Q: What chemical problem does this site on the Synechococcales DUF2808 domain-containing protein pose?

The target sequence is: MGRTLLLLTAVLWSGHSYAQTAFLDKREFSAKGGLVKVKLGVSHSRQGAVELTVRLKGAGKDDQTPGSILTESVSIVPRAFKIPPNKFRKVLISFEPKVTTRTPYFACVVYQPPVERMDRDGRAGGSMLLATESCSRFWVMP

The starting 68-residue minibinder is: MSKESEKDEDADVLYTKLPPSSDVDLVISDNVSSLEKNGFEVLDVKPFPAVDNGMPVIIINIIHRKRQ

Predicted starting complex, target first:
């Protein structure tokens, strides 16, 4: 019985592997002044500039899983932007959490790949399945 | 006396949700590289399949912390 390391990579280059990364230097915030301001850093390492959007989420099933998008009294500046590779963009998220215990939140960055050019017999595809989302957790103390 | 602050760092999670057709190994490699270039150390990588709103997805949790 021979054991051969067989690396069969059938490379179908339909893939747009887009590795956006969301950074937080500070992960603990106080709700004492009513307004919480979170500075999110966003970068990516792929070729060419990519367009990204930011949203704020609460926790879902547990404190490690993002839940629903939060929109009430949420300000995100800039909310959508394009950045070149190996650069980062600062995004300011401001909101007014009403918490009685230490509560998790997620700062999320979404990449939606562009639809292919209409030069090819244009069928707008359901590109929602191609979107990627990356979220960094932080905590708010009462 | 010298203290060892070896664990209980500010480790946290980068949660990434991908379409099921994604090249998971490439995404992991890119995210790990990006975190390391931006001053983080990766502690663990946990990919798994999941369902989100009735749609199959791949989740990748990357546990990381700031490099000292």
């Amino acid at each position: 019985m021979g054991r051969t390391l067989l690396l069969l990579t059938a490379v179908l280059w339909s893939g747009h592997s887009y590795a956006q990364t969301a950074f937080l230097d500070k992960r603990e915030f106080s709700a004492k002044g009513g307004l919480v301001k979170v500075k999110l850093g966003v970068s990516h390492s792929r070729q060419g500039a990519v367009e990204l959007t930011v949203r704020l989420k609460g926790a879902g099933k547990d404190d490690q899983t993002p839940g629903s998008i939060l929109t009430e009294s949420v300000s995100i500046v800039p909310r959508a932007f394009k950045i070149p590779p190996n650069k980062f963009r600062k995004v300011l998220i401001s909101f007014e959490p009403k918490v009685t215990t230490r509560t998790p939140y997620f700062a999320c960055v979404v990449y939606q790949p562009p639809v292919e050019r209409m030069d090819r017999d244009g069928r707008a595809g359901g590109s929602m399945l191609l979107a990627t989302e990356s979220c960094s957790r932080f905590w708010v103390m009462p | 006396m010298s203290k060892e602050s070896e664990k209980d760092e500010d480790a946290d999670v980068l949660y990434t949700k991908l379409p099921p057709s994604s090249d998971v190994d490439l995404v992991i490699s890119d995210n790990v590289s990006s975190l390391e270039k931006n001053g983080f150390e990766v502690l663990d990588v946990k990919p798994f399949p999941a369902v989100d709103n009735g749609m199959p997805v791949i989740i990748i949790n990357i546990i990381h912390r700031k490099r000292q």

A: A binder must satisfy the backbone hydrogen bonds of an exposed strand edge while fitting the mix of charged and nonpolar side chains around it. This one lays its first strand along that edge and its helix against target T21 and F23. The structures are computed, so every effect on binding is a prediction rather than a measurement.

Q: Binder L14, in the first strand, only brushes target T21, A22, S134 and C135. What does L14S do?

A: Computed binding goes down, so the starting design remains the template, the best design so far. Serine grazes just A22 and C135, and binder D12 loses its salt bridge to target R27. Even loose nonpolar cover seems useful here.

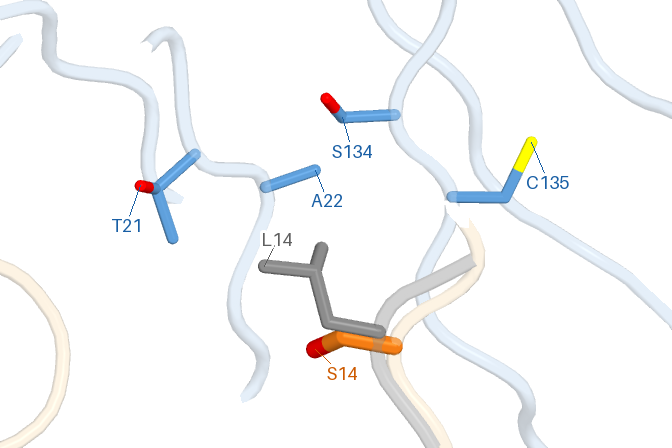
L14S beside target T21, A22, S134 and C135, with the old side chain gray, the new one orange and target residues blue. These views use one predicted model apiece and draw its polar contacts as dashes; some don't hold up in repeat predictions, and the text doesn't count them.

Q: Neighboring Y15 rests on target P66 and C135 and pairs with the C135 backbone. What about Y15W?

A: Predicted affinity increases, and this mutant becomes the template. Tryptophan keeps those contacts and also lies against target E133, while binder K17 is no longer close to the like charge of target K57. The broader ring probably covers this surface more fully.

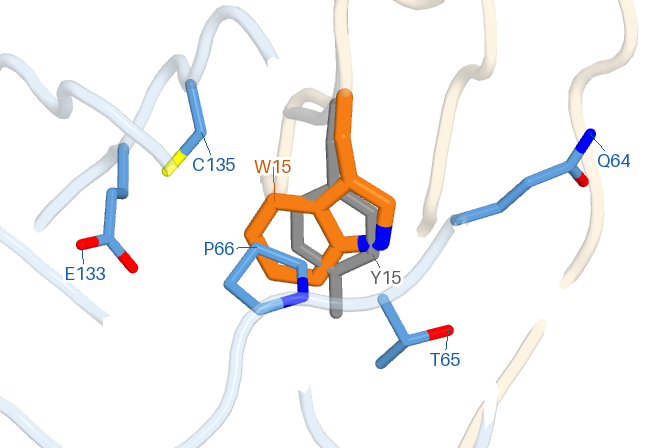
Y15W with target Q64, T65, P66, E133 and C135.

Q: Farther along the strand, binder K17 shares a backbone hydrogen bond with target E133. How does K17H fare?

A: It scores far below the template and is dropped. The backbone bond survives, which points to the side chain. Histidine is shorter and mostly neutral, plausibly a poorer neighbor for acidic E133.

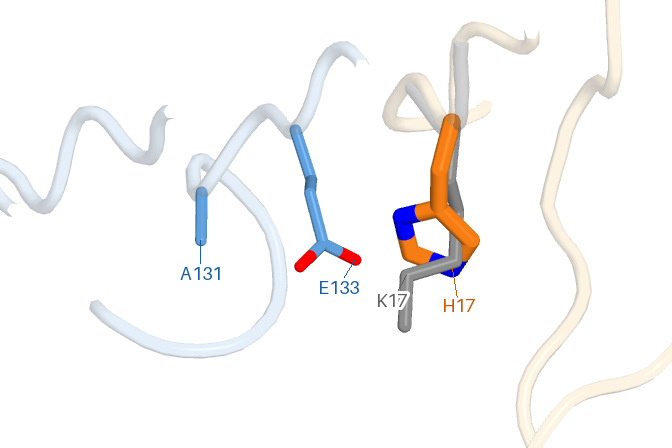
K17H with target A131 and E133.

Q: Binder D12, early in the strand, leans on target R27 and R137, forming a salt bridge with the latter. What follows from D12T?

A: Computed binding is about the same, and the template stays. Threonine hydrogen-bonds to the R137 backbone, and binder S34 gains a bond to target S43. These may offset the lost contacts.

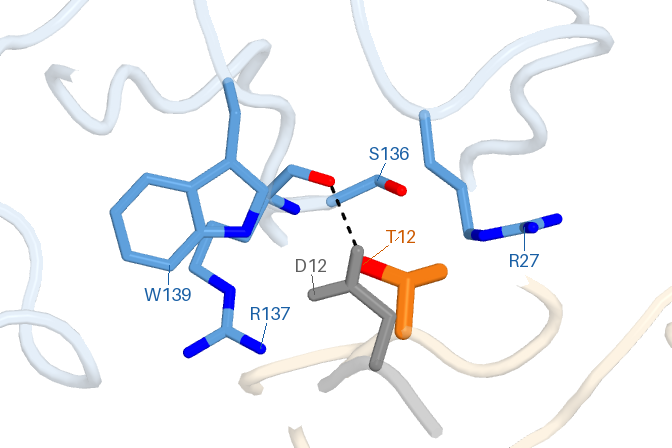
D12T with target R27, S136, R137 and W139.

Q: And K17Y, at the binder lysine paired with the target E133 backbone?

A: This swap is expected to reduce affinity greatly, so lysine stays. The backbone bond holds, binder L14 gains contact with target A22, and binder W15 with target T65 and F106. However, binder V13 loses its packing and backbone bond with target R137. Replacing a flexible cation with a ring may unsettle the strand some distance away.

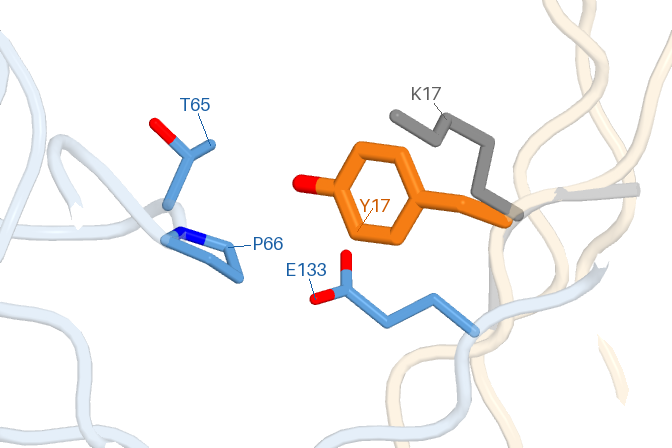
K17Y with target T65, P66 and E133.

Q: Binder T16, in mid-strand, hydrogen-bonds to target S134. Does T16N change anything?

A: It scores about level with the template and is not kept. Asparagine also bonds to S134 and adds some packing there, so either small polar residue appears adequate.

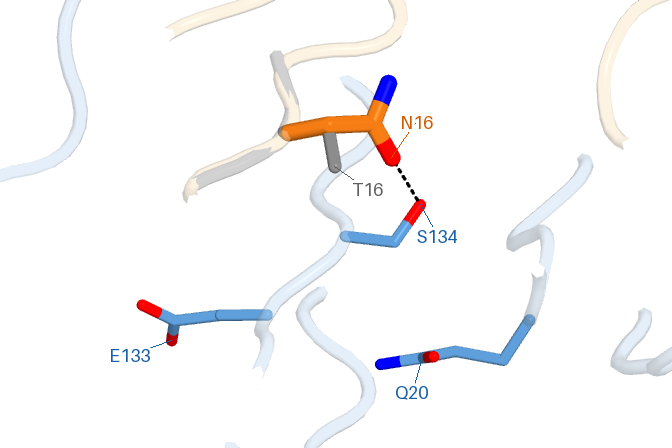
T16N with target Q20, E133 and S134.

Q: Binder W15 covers target P66, E133 and C135. What happens with W15A?

A: Predicted affinity decreases, and tryptophan is retained. Alanine keeps the C135 backbone bond but packs only against P66, and binder K17 again sits near target K57. Backbone pairing apparently cannot make up for the missing ring.

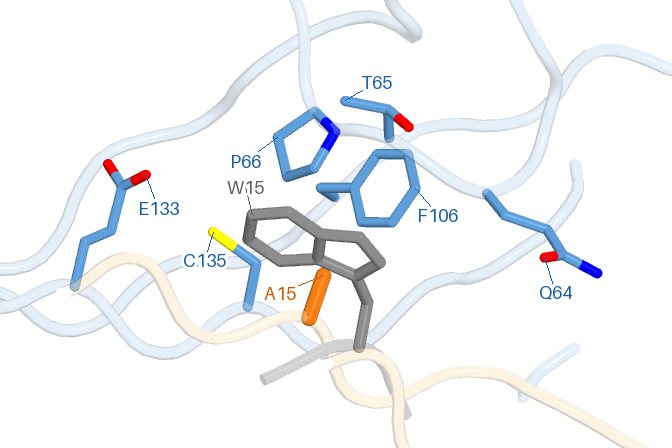
W15A with target Q64, T65, P66, F106, E133 and C135.

Q: On the binder helix, K37 makes glancing contact with target N86. What about K37A?

A: Computed binding hardly moves, and the template is unchanged. Alanine has no lasting contact with the target, suggesting that this position contributes little.

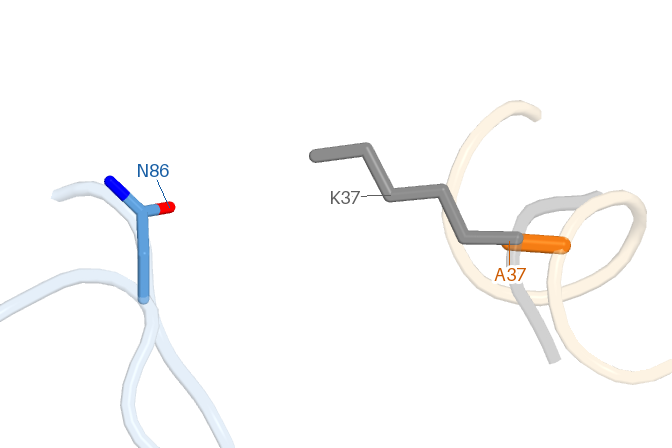
K37A with target N86.

Q: How does K17R compare, given lysine's backbone bond to target E133?

A: Predicted affinity is essentially unchanged, so lysine remains. Arginine keeps the bond and forms a salt bridge with E133, but approaches the positive target residues R55 and K57. A long cation seems to suit the position, with attraction and repulsion perhaps cancelling here.

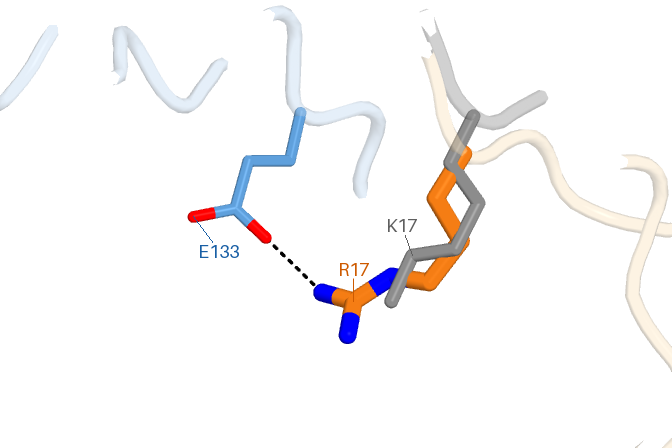
K17R with target E133.

Q: Binder D12 still contacts target R27 and forms its salt bridge with target R137. What does D12Q do?

A: Computed binding goes up sharply, and the template now carries both Y15W and D12Q. Glutamine gives up the salt bridge, stays against R27 and hydrogen-bonds to the backbone of target L24. Binder S34 also gains its bond to target S43. Threonine brings that S34 bond and removes the charge too, without benefit, so glutamine's reach to L24 is the likelier explanation.

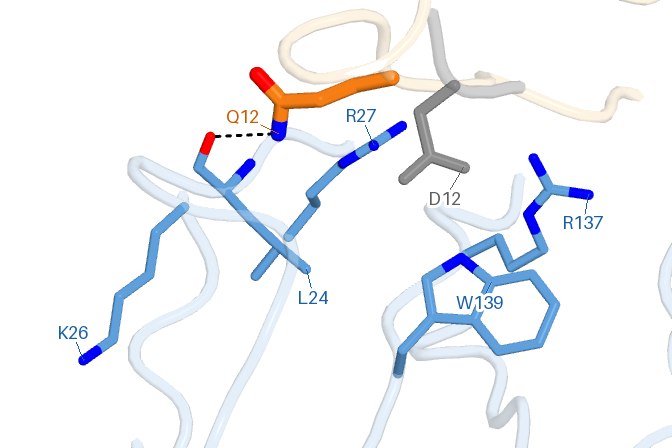
D12Q with target L24, K26, R27, R137 and W139.

Q: N38, on the binder helix, sits against target F23 and F88. How does N38M fare?

A: The mutant is less likely to bind, by the model, and is set aside. Methionine touches both rings and binder W15 gains contact with target E133, but the bond from binder S34 to target S43 disappears. The longer side chain may disturb how the helix sits.

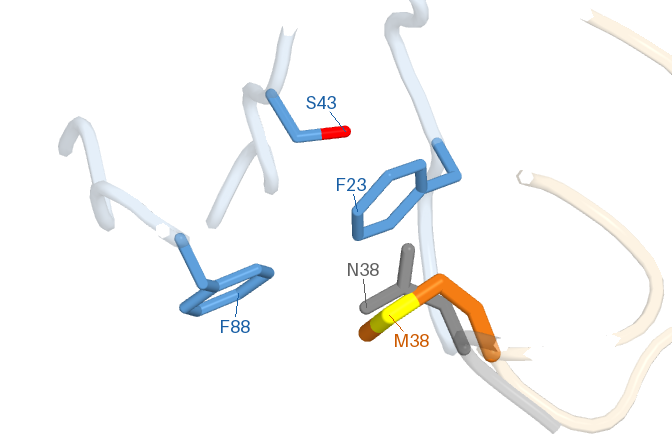
N38M with target F23, S43 and F88.

Q: Binder D10, in the loop before the strand, just skims target R27. What comes of D10N?

A: It scores much like the template, which stays. Asparagine skims R27 too, so the charge seems dispensable. Binder L26 loses contact with target Y18 at no evident cost.

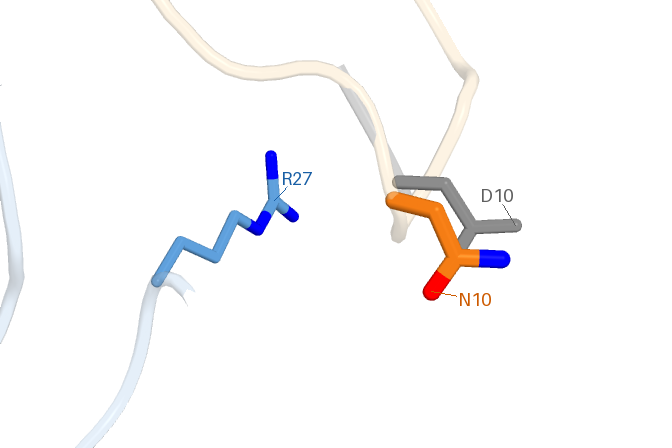
D10N with target R27.

Q: In this template, binder K17 has both a backbone bond and a salt bridge to target E133. What does K17Y do here?

A: Predicted affinity again decreases steeply, and the swap is discarded. Tyrosine keeps the backbone bond and meets target P66, but cannot form the salt bridge. Binder W15 gains target Q64, T65 and F106, while binder V13 stops packing against target R137. The added contacts apparently fail to repay those losses.

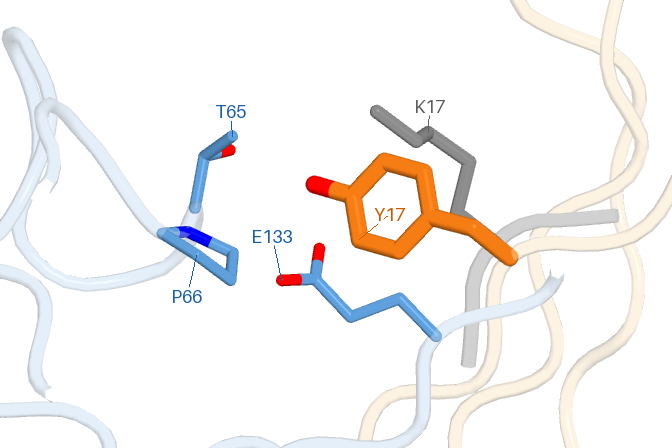
K17Y with target T65, P66 and E133.

Q: Binder L14 now lies against target A22 and S134. What about L14M?

A: Computed binding holds roughly steady, and leucine stays. Methionine contacts target T21 and A22, while binder P19 loses target L129. Taken with the serine mutant, this suggests that nonpolar bulk matters more than exact shape.

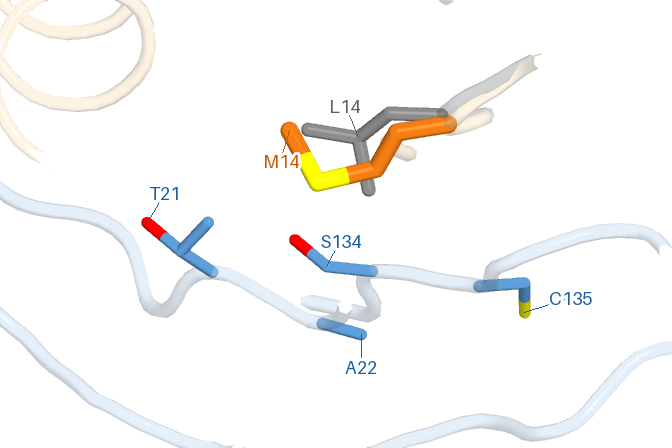
L14M with target T21, A22, S134 and C135.

Q: Binder W15 currently rests on target P66 and C135. What is the effect of W15V?

A: It is expected to reduce affinity greatly and is not adopted. Valine keeps the P66 contact and the C135 backbone bond, but no longer packs against C135, and the binder shifts on the target. Although valine generally favors strands, it probably lacks the area to hold this one in place.

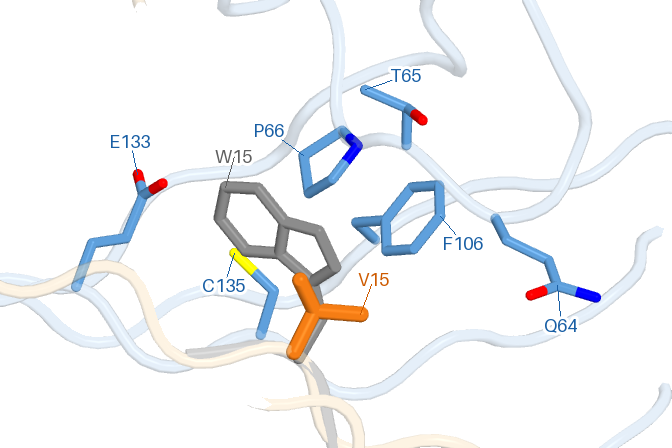
W15V with target Q64, T65, P66, F106, E133 and C135.

Q: With Q12 present, binder T16 still hydrogen-bonds to target S134. How does T16N score now?

A: About the same as the template once more, so threonine stays. The S134 bond persists. Binder W15, D23 and N31 gain contacts with target E133, S17 and T21, respectively, while binder P19 and L26 lose target L129 and Y18. These exchanges may balance out.

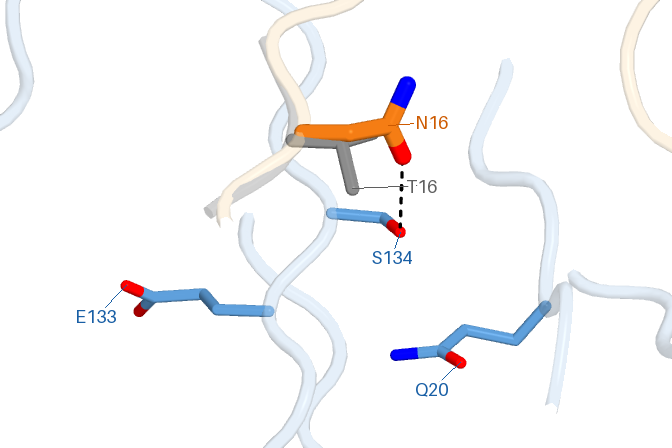
T16N with target Q20, E133 and S134.

Q: V13, in the binder strand, packs against target R137 and pairs with its backbone. What does V13E do?

A: The mutant scores below the template, and valine is kept. Glutamate forms a salt bridge with R137 but loses both the packing and the backbone bond. An exposed charge pair is probably worth less than the strand pairing it replaces.

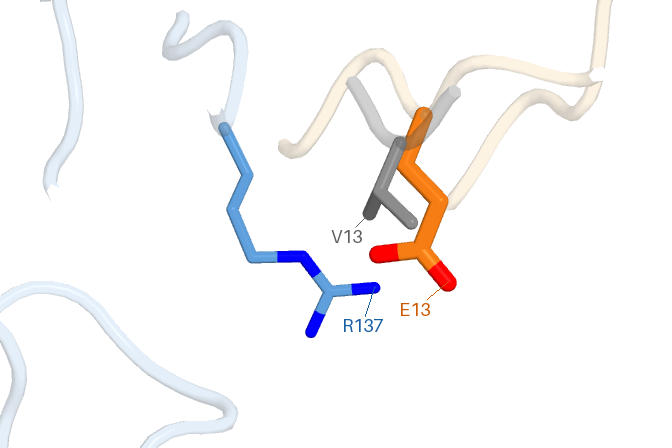
V13E with target R137.

Q: Which design comes out best overall?

A: The one carrying Y15W and D12Q. It scores far above the start, and its interface is predicted with confidence.

Its sequence is: MSKESEKDEDAQVLWTKLPPSSDVDLVISDNVSSLEKNGFEVLDVKPFPAVDNGMPVIIINIIHRKRQ

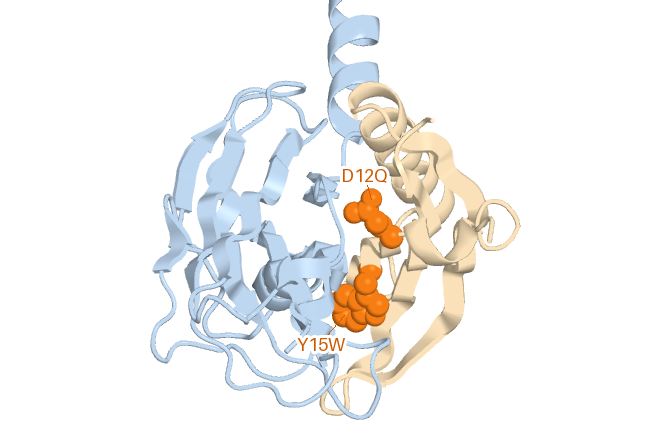
The final complex, with the target pale blue, the binder pale orange and the changed side chains, Q12 and W15, as orange spheres.

Q: What does this target want from a binder?

A: The predictions favor a strand whose positions 13, 15 and 17 pair with the backbones of target R137, C135 and E133. Along it, they prefer glutamine at 12 to reach target L24, valine over glutamate at 13, and leucine or methionine at 14. Position 15 does best with a broad aromatic ring over target P66 and C135, 16 accepts threonine or asparagine as a partner for target S134, and 17 calls for a long, positive side chain.

Beside the strand, the modeled helix uses N31, S34 and L35 against target T21, while binder N38 and F40 cover target F23, though of these only N38 is tested. Binder positions 10 and 37 appear tolerant. The predictions argue against small side chains at 14 or 15, rings at 17 and methionine at 38, and against trading backbone pairing for a salt bridge.